User: A phenylalanine is the only aromatic residue in a largely helical patch on my target, the putative ribosomal protein L38e from Parabasalia. What would a minibinder need there?

Target sequence: MPKQVTTPKEFLALAARSDAKWVKVKKASDDNTKFKLRTTKYLYTLSVKPKFVELVQNSIPESLEVIVLDKKAE

Starting binder, 94 residues: SDEAEDEAAAEEVAGAYAAKGGSPAVARAPMRQVARMVRSEFPSSREAREALNEIKPKVLELIKKVDVNNPDDVLRFLGDVDGTAVDVIMRRAQ

Co-folded model of the target and the binder:
Amino acid sequence: MPKQVTTPKEFLALAARSDAKWVKVKKASDDNTKFKLRTTKYLYTLSVKPKFVELVQNSIPESLEVIVLDKKAE
Amino acid sequence: SDEAEDEAAAEEVAGAYAAKGGSPAVARAPMRQVARMVRSEFPSSREAREALNEIKPKVLELIKKVDVNNPDDVLRFLGDVDGTAVDVIMRRAQ
Repeated sequence: MPKQVTTPKEFLALAARSDAKWVKVKKASDDNTKFKLRTTKYLYTLSVKPKFVELVQNSIPESLEVIVLDKKAE
Repeated sequence: SDEAEDEAAAEEVAGAYAAKGGSPAVARAPMRQVARMVRSEFPSSREAREALNEIKPKVLELIKKVDVNNPDDVLRFLGDVDGTAVDVIMRRAQ
């Protein structure tokens, strides 16, 4: 059952837990990118504006696998 | 200087963490990283200082709540520090 997370603080705190499995990053639209965090119990979702995606992504623990699903043109 | 201010904040946070019996490096390192994140997003010294002045007391509050002897709680604390910084940066950069 997915759970919506409203702040980066809450999301990153969950990502730091020992039961965090992976993070998937998907561009949902031109103005919304979603970070999905899988733990043993829940799939947590944080919606982030594109200009902050790098900031949030760089704050995810290095030990956690990050899978980028929807790369936009570079 | 900005570097001296940032180092003083990192040492204050490290000292508070050590006062609870934790290793000061555990709190010092993320606070230094927070300063780098803030200075990267706010090149203006005044804007960066304002953001760090908001973040530091929030980190000190997190330190009051952490159980330094519980590894899961320490991991949550580290995530809370990063999340606090990102939250403040995003709000101020709007």

Expert: Each effect I describe rests on how a modelled interface is rated, so structures and outcomes alike are computed rather than measured. Each design is built on and compared with the best so far, called the reference. At first that is the starting binder, which has no reliable placement on the target.

User: What do Gly79Asn and Gly83Glu do in the binder's fourth helix?

Expert: Together they are predicted to weaken binding. They add an amide and an acid where there were no side chains. Neither version docks convincingly, so contacts cannot explain the loss, and both glycines stay.

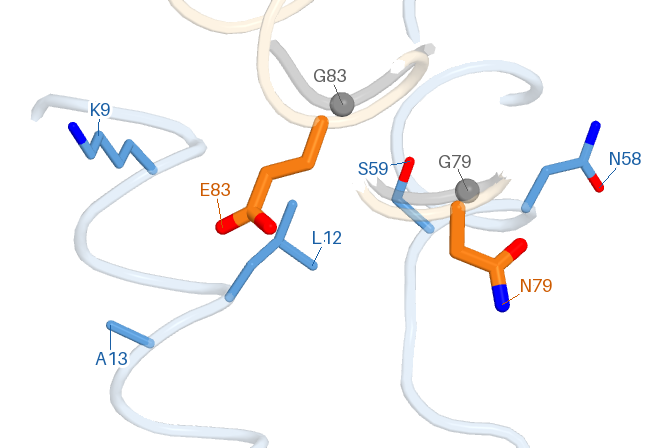
Gly83Glu and Gly79Asn, with the old binder overlaid on the new pose, old side chains gray, new ones orange, and target Lys9, Leu12, Ala13, Asn58 and Ser59 blue. Only one of the repeated predictions is pictured each time, with dashes for its possible hydrogen bonds; some don't hold up in repeat predictions, and the text doesn't count them.

User: How about Leu62Asp in the third helix with Ile89Leu in the fourth?

Expert: Predicted binding is about the same. One edit swaps a hydrophobic side chain for a charged one, and the other moves a branch point. The binder's placement remains uncertain, and neither is kept.

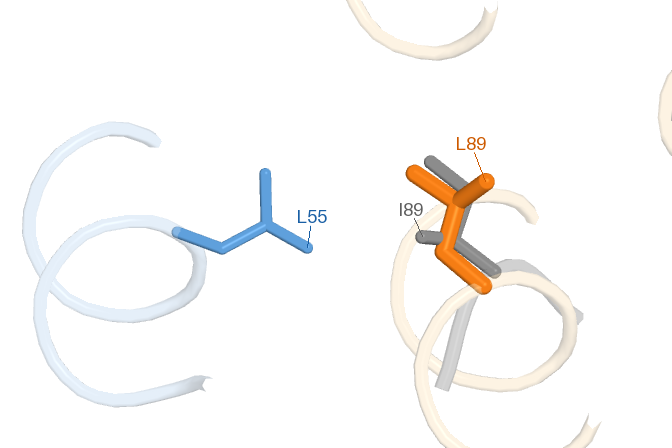
Binder edit Ile89Leu beside target Leu55.

User: And Asp87Asn in the fourth helix with Gln94Met at the binder's tail?

Expert: The prediction is weaker binding. The pair removes a negative charge and makes the last residue hydrophobic, but without a dependable pose I cannot say why it fares worse.

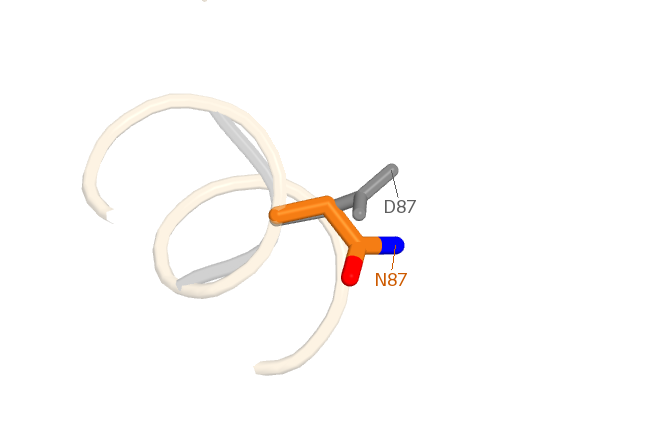
Asp87Asn, with the old binder overlaid on the new pose and no target residue near enough to draw.

User: What about Met90Glu, late in the fourth helix, with Gln94Asn?

Expert: This design is also predicted to weaken binding. A flexible hydrophobic side chain becomes an acid, and the terminal side chain shortens. The docking is still too uncertain to supply a reason.

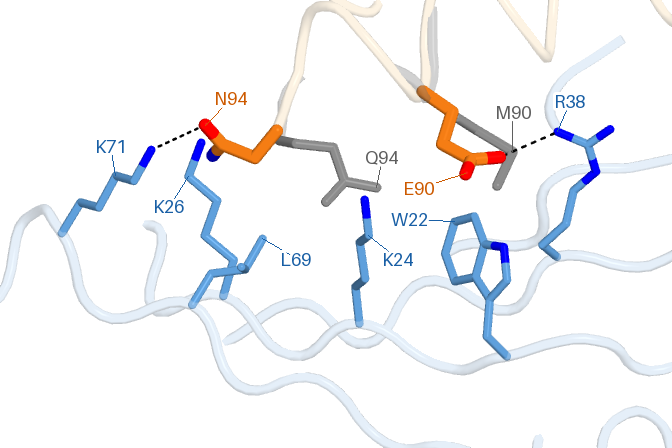
Met90Glu and Gln94Asn, with the old binder overlaid on the new pose, near target residues including Trp22, Lys24, Lys26 and Arg38.

User: Suppose Asp87Asn comes with Leu75Phe, early in the same helix?

Expert: Binding is expected to weaken. Adding an aromatic ring and neutralizing the acid leaves the binder without a settled position, and neither edit can be blamed alone. The starting binder remains the reference.

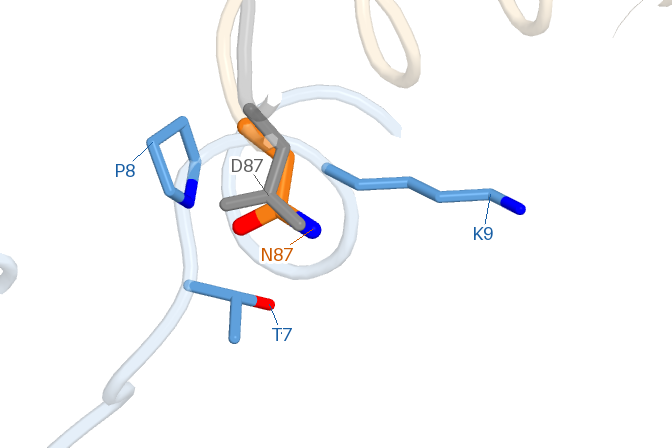
Asp87Asn near target Thr7, Pro8 and Lys9.

User: What does Asp82Ile do, in the middle of the fourth helix?

Expert: It is predicted to strengthen binding greatly. The binder now takes a definite pose, with its Ile82 resting against target Ser59. Burying an aspartate means stripping water from a charge, so a likely explanation is that isoleucine lets this helix face lie against the target without that cost. This design becomes the reference.

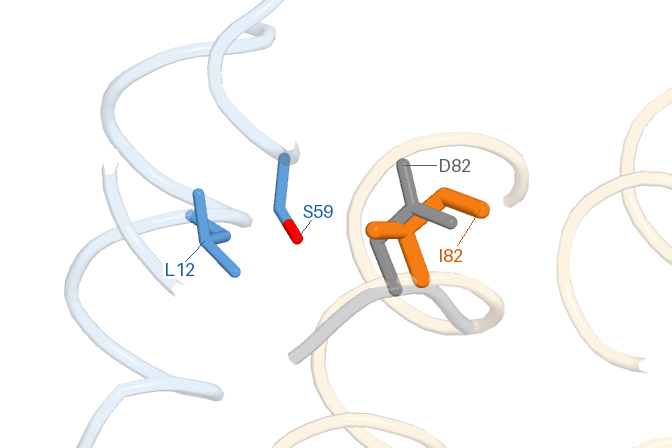
Asp82Ile with target Leu12 and Ser59.

User: What follows from Gly79Met and Met90Ile along that helix?

Expert: A large gain in predicted binding. Binder Gly79 only grazes target Leu12, Ala13 and Ala16, whereas Met79 settles against Leu12, Ala16 and Pro61, plausibly filling a hydrophobic gap. At binder position 90, methionine touches target Pro8 and Phe52, while isoleucine touches Phe52 and Leu55. Binder Asp80 also gains contact with target Lys9. The credit cannot be divided between the edits, and both carry forward.

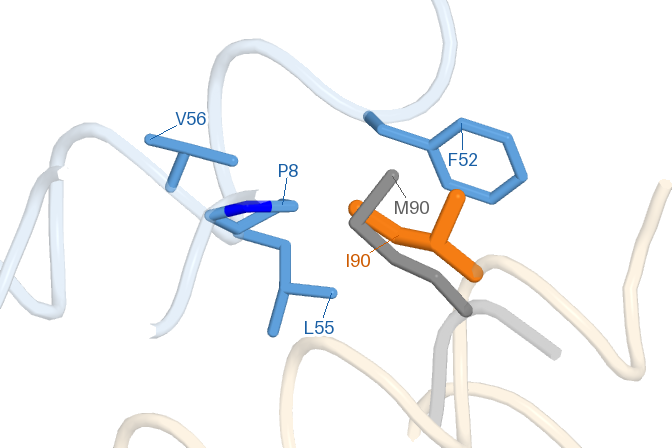
Met90Ile among target Pro8, Phe52, Leu55 and Val56.

User: With target Phe52 so close, how does Ile90Phe fare?

Expert: It is predicted to weaken binding sharply. The new ring keeps contact with target Phe52 and reaches Pro8 and Val48, but gives up Leu55. I infer that a compact, branched shape suits this spot better than a broad, flat one, even though both are hydrophobic. Ile90 stays.

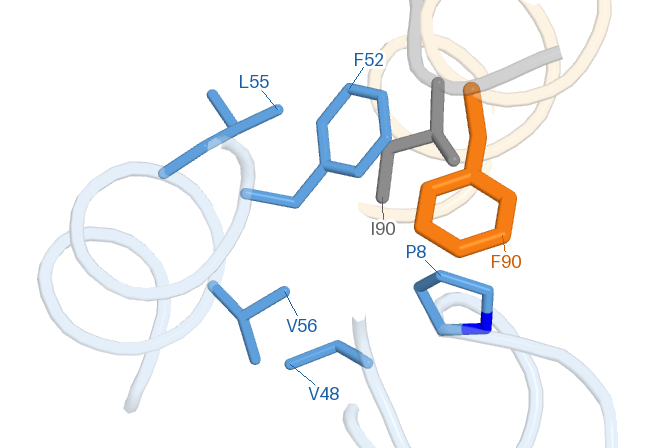
Ile90Phe among target Pro8, Val48, Phe52, Leu55 and Val56.

User: And Leu75Tyr together with Ile90Leu?

Expert: Modelled binding becomes much weaker. Binder Leu75 has no consistent target contact, and Tyr75 reaches target Ala16. Meanwhile binder Leu90 holds on to target Phe52 but loses Leu55. Leucine branches farther from the backbone than isoleucine, which may spoil the fit, though the tyrosine could also be responsible.

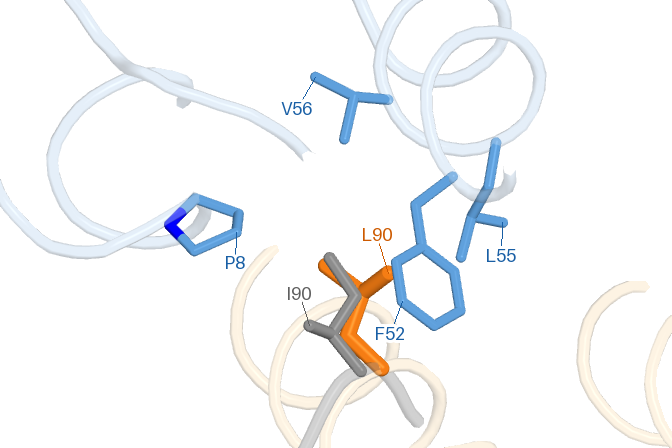
Ile90Leu with target Pro8, Phe52, Leu55 and Val56.

User: What happens with Ile90Ser alone?

Expert: Predicted binding falls steeply. The reference's Ile90 lies against target Phe52 and Leu55, but with serine the binder no longer docks reliably. A small hydroxyl side chain probably cannot cover that nonpolar surface, so the reference keeps isoleucine.

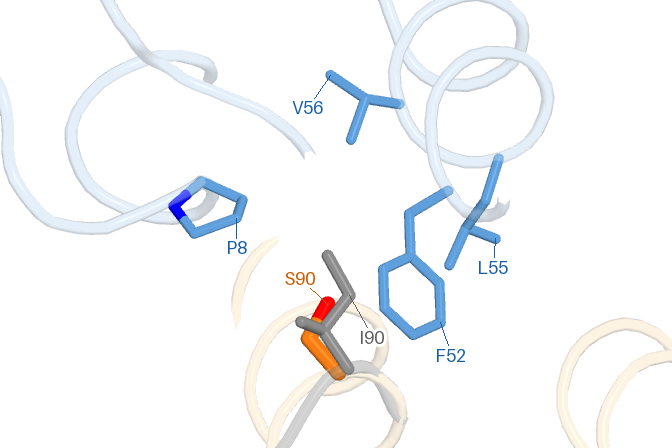
Ile90Ser overlaid on the earlier design's pose, with target Pro8, Phe52, Leu55 and Val56.

User: How about Met37Tyr in the second helix, plus Asp87His?

Expert: That pair is predicted to weaken binding severely. In the reference, binder Met37 just brushes target Leu55 and Ser59, while binder Asp87 lies against target Lys9 and hydrogen-bonds to its backbone. After the edits there is no trustworthy pose. Histidine may forfeit that bond, or tyrosine may crowd the interface, and this design cannot distinguish the two.

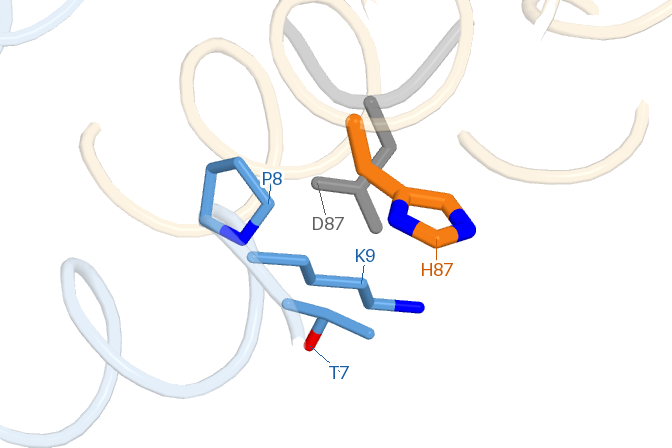
Asp87His beside target Thr7, Pro8 and Lys9.

User: What do Leu75Pro and Ile89Tyr do?

Expert: They weaken predicted binding by a wide margin. Binder position 89 goes from touching target Leu55 to touching Phe52 as well, and binder Met37 now leans on Leu55. However, binder Val86 loses target Leu12, and binder Ile90 loses Leu55. The bulky tyrosine may displace its neighbours. Position 75 makes no lasting contact either way, but proline lacks a backbone amide hydrogen and could disturb the helix. Neither edit is kept.

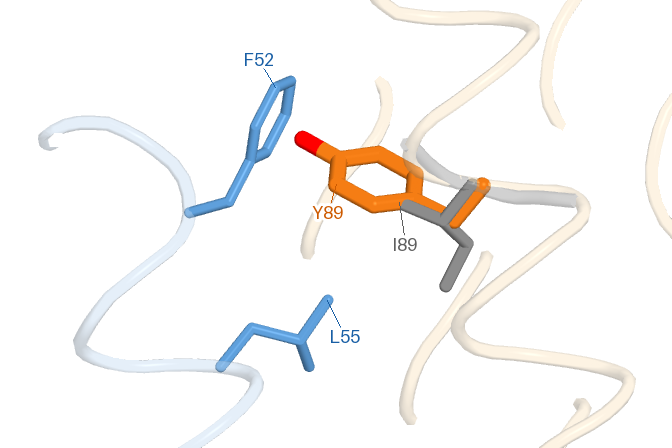
Ile89Tyr with target Phe52 and Leu55.

User: And Gln33Arg with Ser40Arg, both in the second helix?

Expert: These are predicted to strengthen binding. Neither original residue engages the target consistently. Binder Arg33 now hydrogen-bonds to the backbone of target Asn58, and binder Arg40 forms a salt bridge with target Glu54. Arginine's length and positive tip seem to let this helix reach polar partners beside the hydrophobic patch. Their separate contributions are unknown, and both enter the reference.

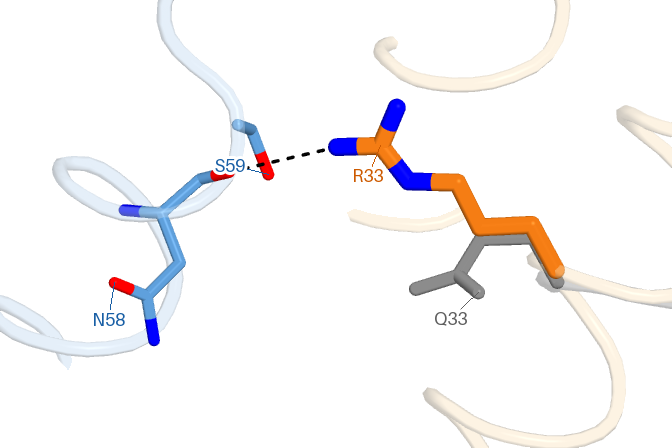
Gln33Arg with target Asn58 and Ser59.

User: From there, what about Arg40Tyr and Ile90Leu?

Expert: Much weaker binding is predicted. Binder Tyr40 loses the salt bridge to target Glu54 and finds no steady replacement. Binder Leu90 touches target Pro8 and Phe52 instead of Phe52 and Leu55, and binder Gln94 comes away from Phe52. Either edit could matter, though leucine again misses Leu55. Arg40 and Ile90 remain.

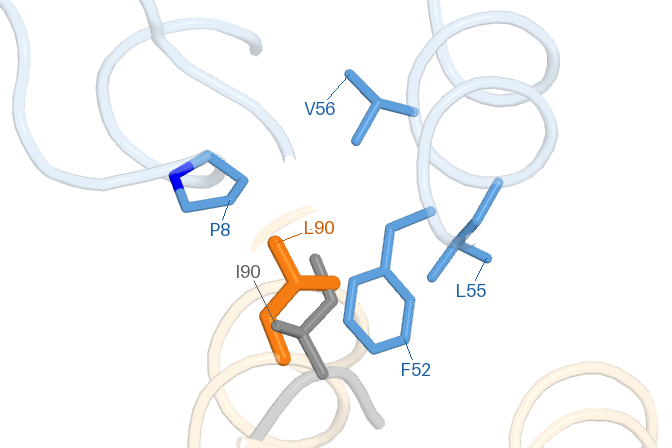
Ile90Leu surrounded by target Pro8, Phe52, Leu55 and Val56.

User: How do Val86Ile and Asp87Glu fare in the fourth helix?

Expert: They are expected to weaken binding greatly, although each adds only a carbon. Binder position 86 still touches target Pro8 and Leu55. Binder Glu87 stays against target Lys9, but hydrogen-bonds to Thr7 in place of the Lys9 backbone, and binder Ile90 loses target Leu55. This stretch may have little room for longer side chains, and the reference stands.

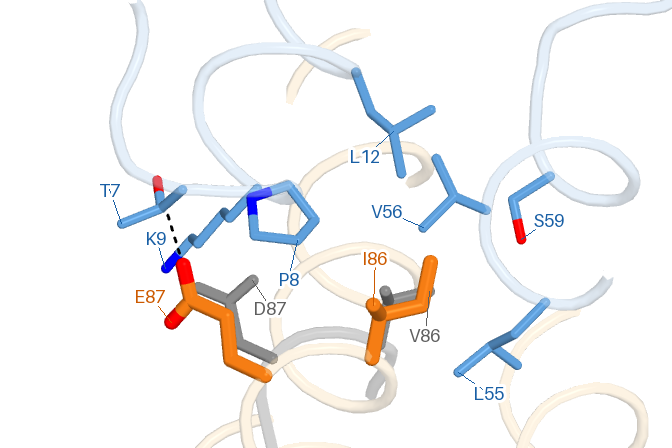
Val86Ile and Asp87Glu with target residues including Thr7, Pro8, Lys9 and Leu55.

User: What does Leu60Lys do in the binder's third helix?

Expert: It leaves predicted binding essentially unchanged. Neither leucine nor lysine keeps a contact with the target, which probably explains why the added charge matters so little. It is not carried forward.

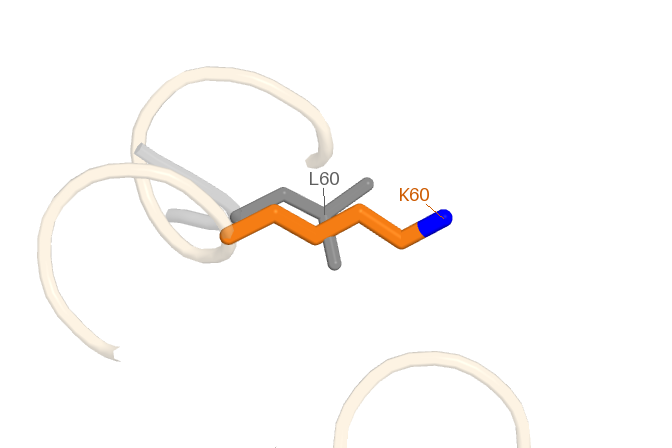
Leu60Lys, with no target residue close enough to show.

User: And binder Lys58Glu in that helix, with Leu78Ile in the fourth?

Expert: Computed binding holds about level. The charge reversal and the change in branching both fall at positions with no stable target contact before or after. The reference is unchanged.

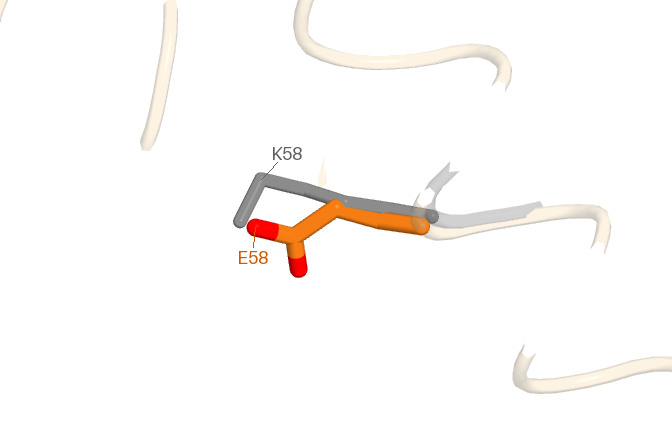
Lys58Glu, with no target residue within drawing range.

User: What if Lys58Glu and Leu60Lys are combined?

Expert: Again, no real change in binding is predicted. These third-helix positions have no regular partner on the target in either form, and the edits are left out.

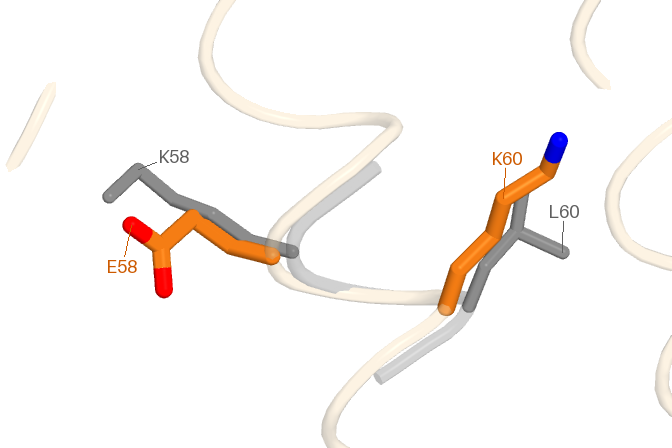
Lys58Glu and Leu60Lys, with no target residue near enough to appear.

User: Which design is best overall?

Expert: The one carrying Gln33Arg, Ser40Arg, Gly79Met, Asp82Ile and Met90Ile. It has a confidently modelled interface and is predicted to bind far more strongly than the starting binder.

Its sequence: SDEAEDEAAAEEVAGAYAAKGGSPAVARAPMRRVARMVRREFPSSREAREALNEIKPKVLELIKKVDVNNPDDVLRFLMDVIGTAVDVIIRRAQ

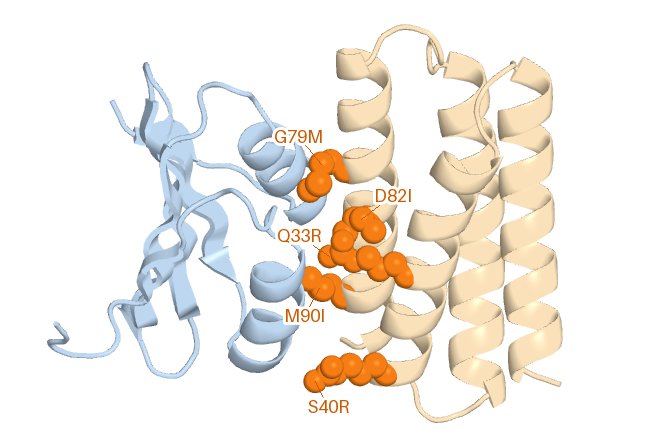
The whole final complex, with the target pale blue, the binder pale orange and side chains that differ from the start as orange spheres.

User: So what does this target want from a binder?

Expert: The predictions favor a helix with a closely fitted hydrophobic face. On the binder, that means isoleucine rather than aspartate at 82, Met79 against target Leu12, Ala16 and Pro61, and compact, branched side chains at 86, 89 and 90 around target Leu55. Binder Ile90, spanning target Phe52 and Leu55, appears particularly sensitive to shape.

Polar contacts border that face. Binder Thr84 and the short acid Asp87 hydrogen-bond to target Lys9, and the backbone of binder Ala93 bonds to target Lys51. Long, positive side chains at binder positions 33 and 40 reach target Asn58 and Glu54.

The predictions disfavor phenylalanine or serine at binder position 90. Leucine there, bulkier residues at 86 or 89, and replacements for Asp87 also look worth avoiding, though that evidence comes only from paired edits.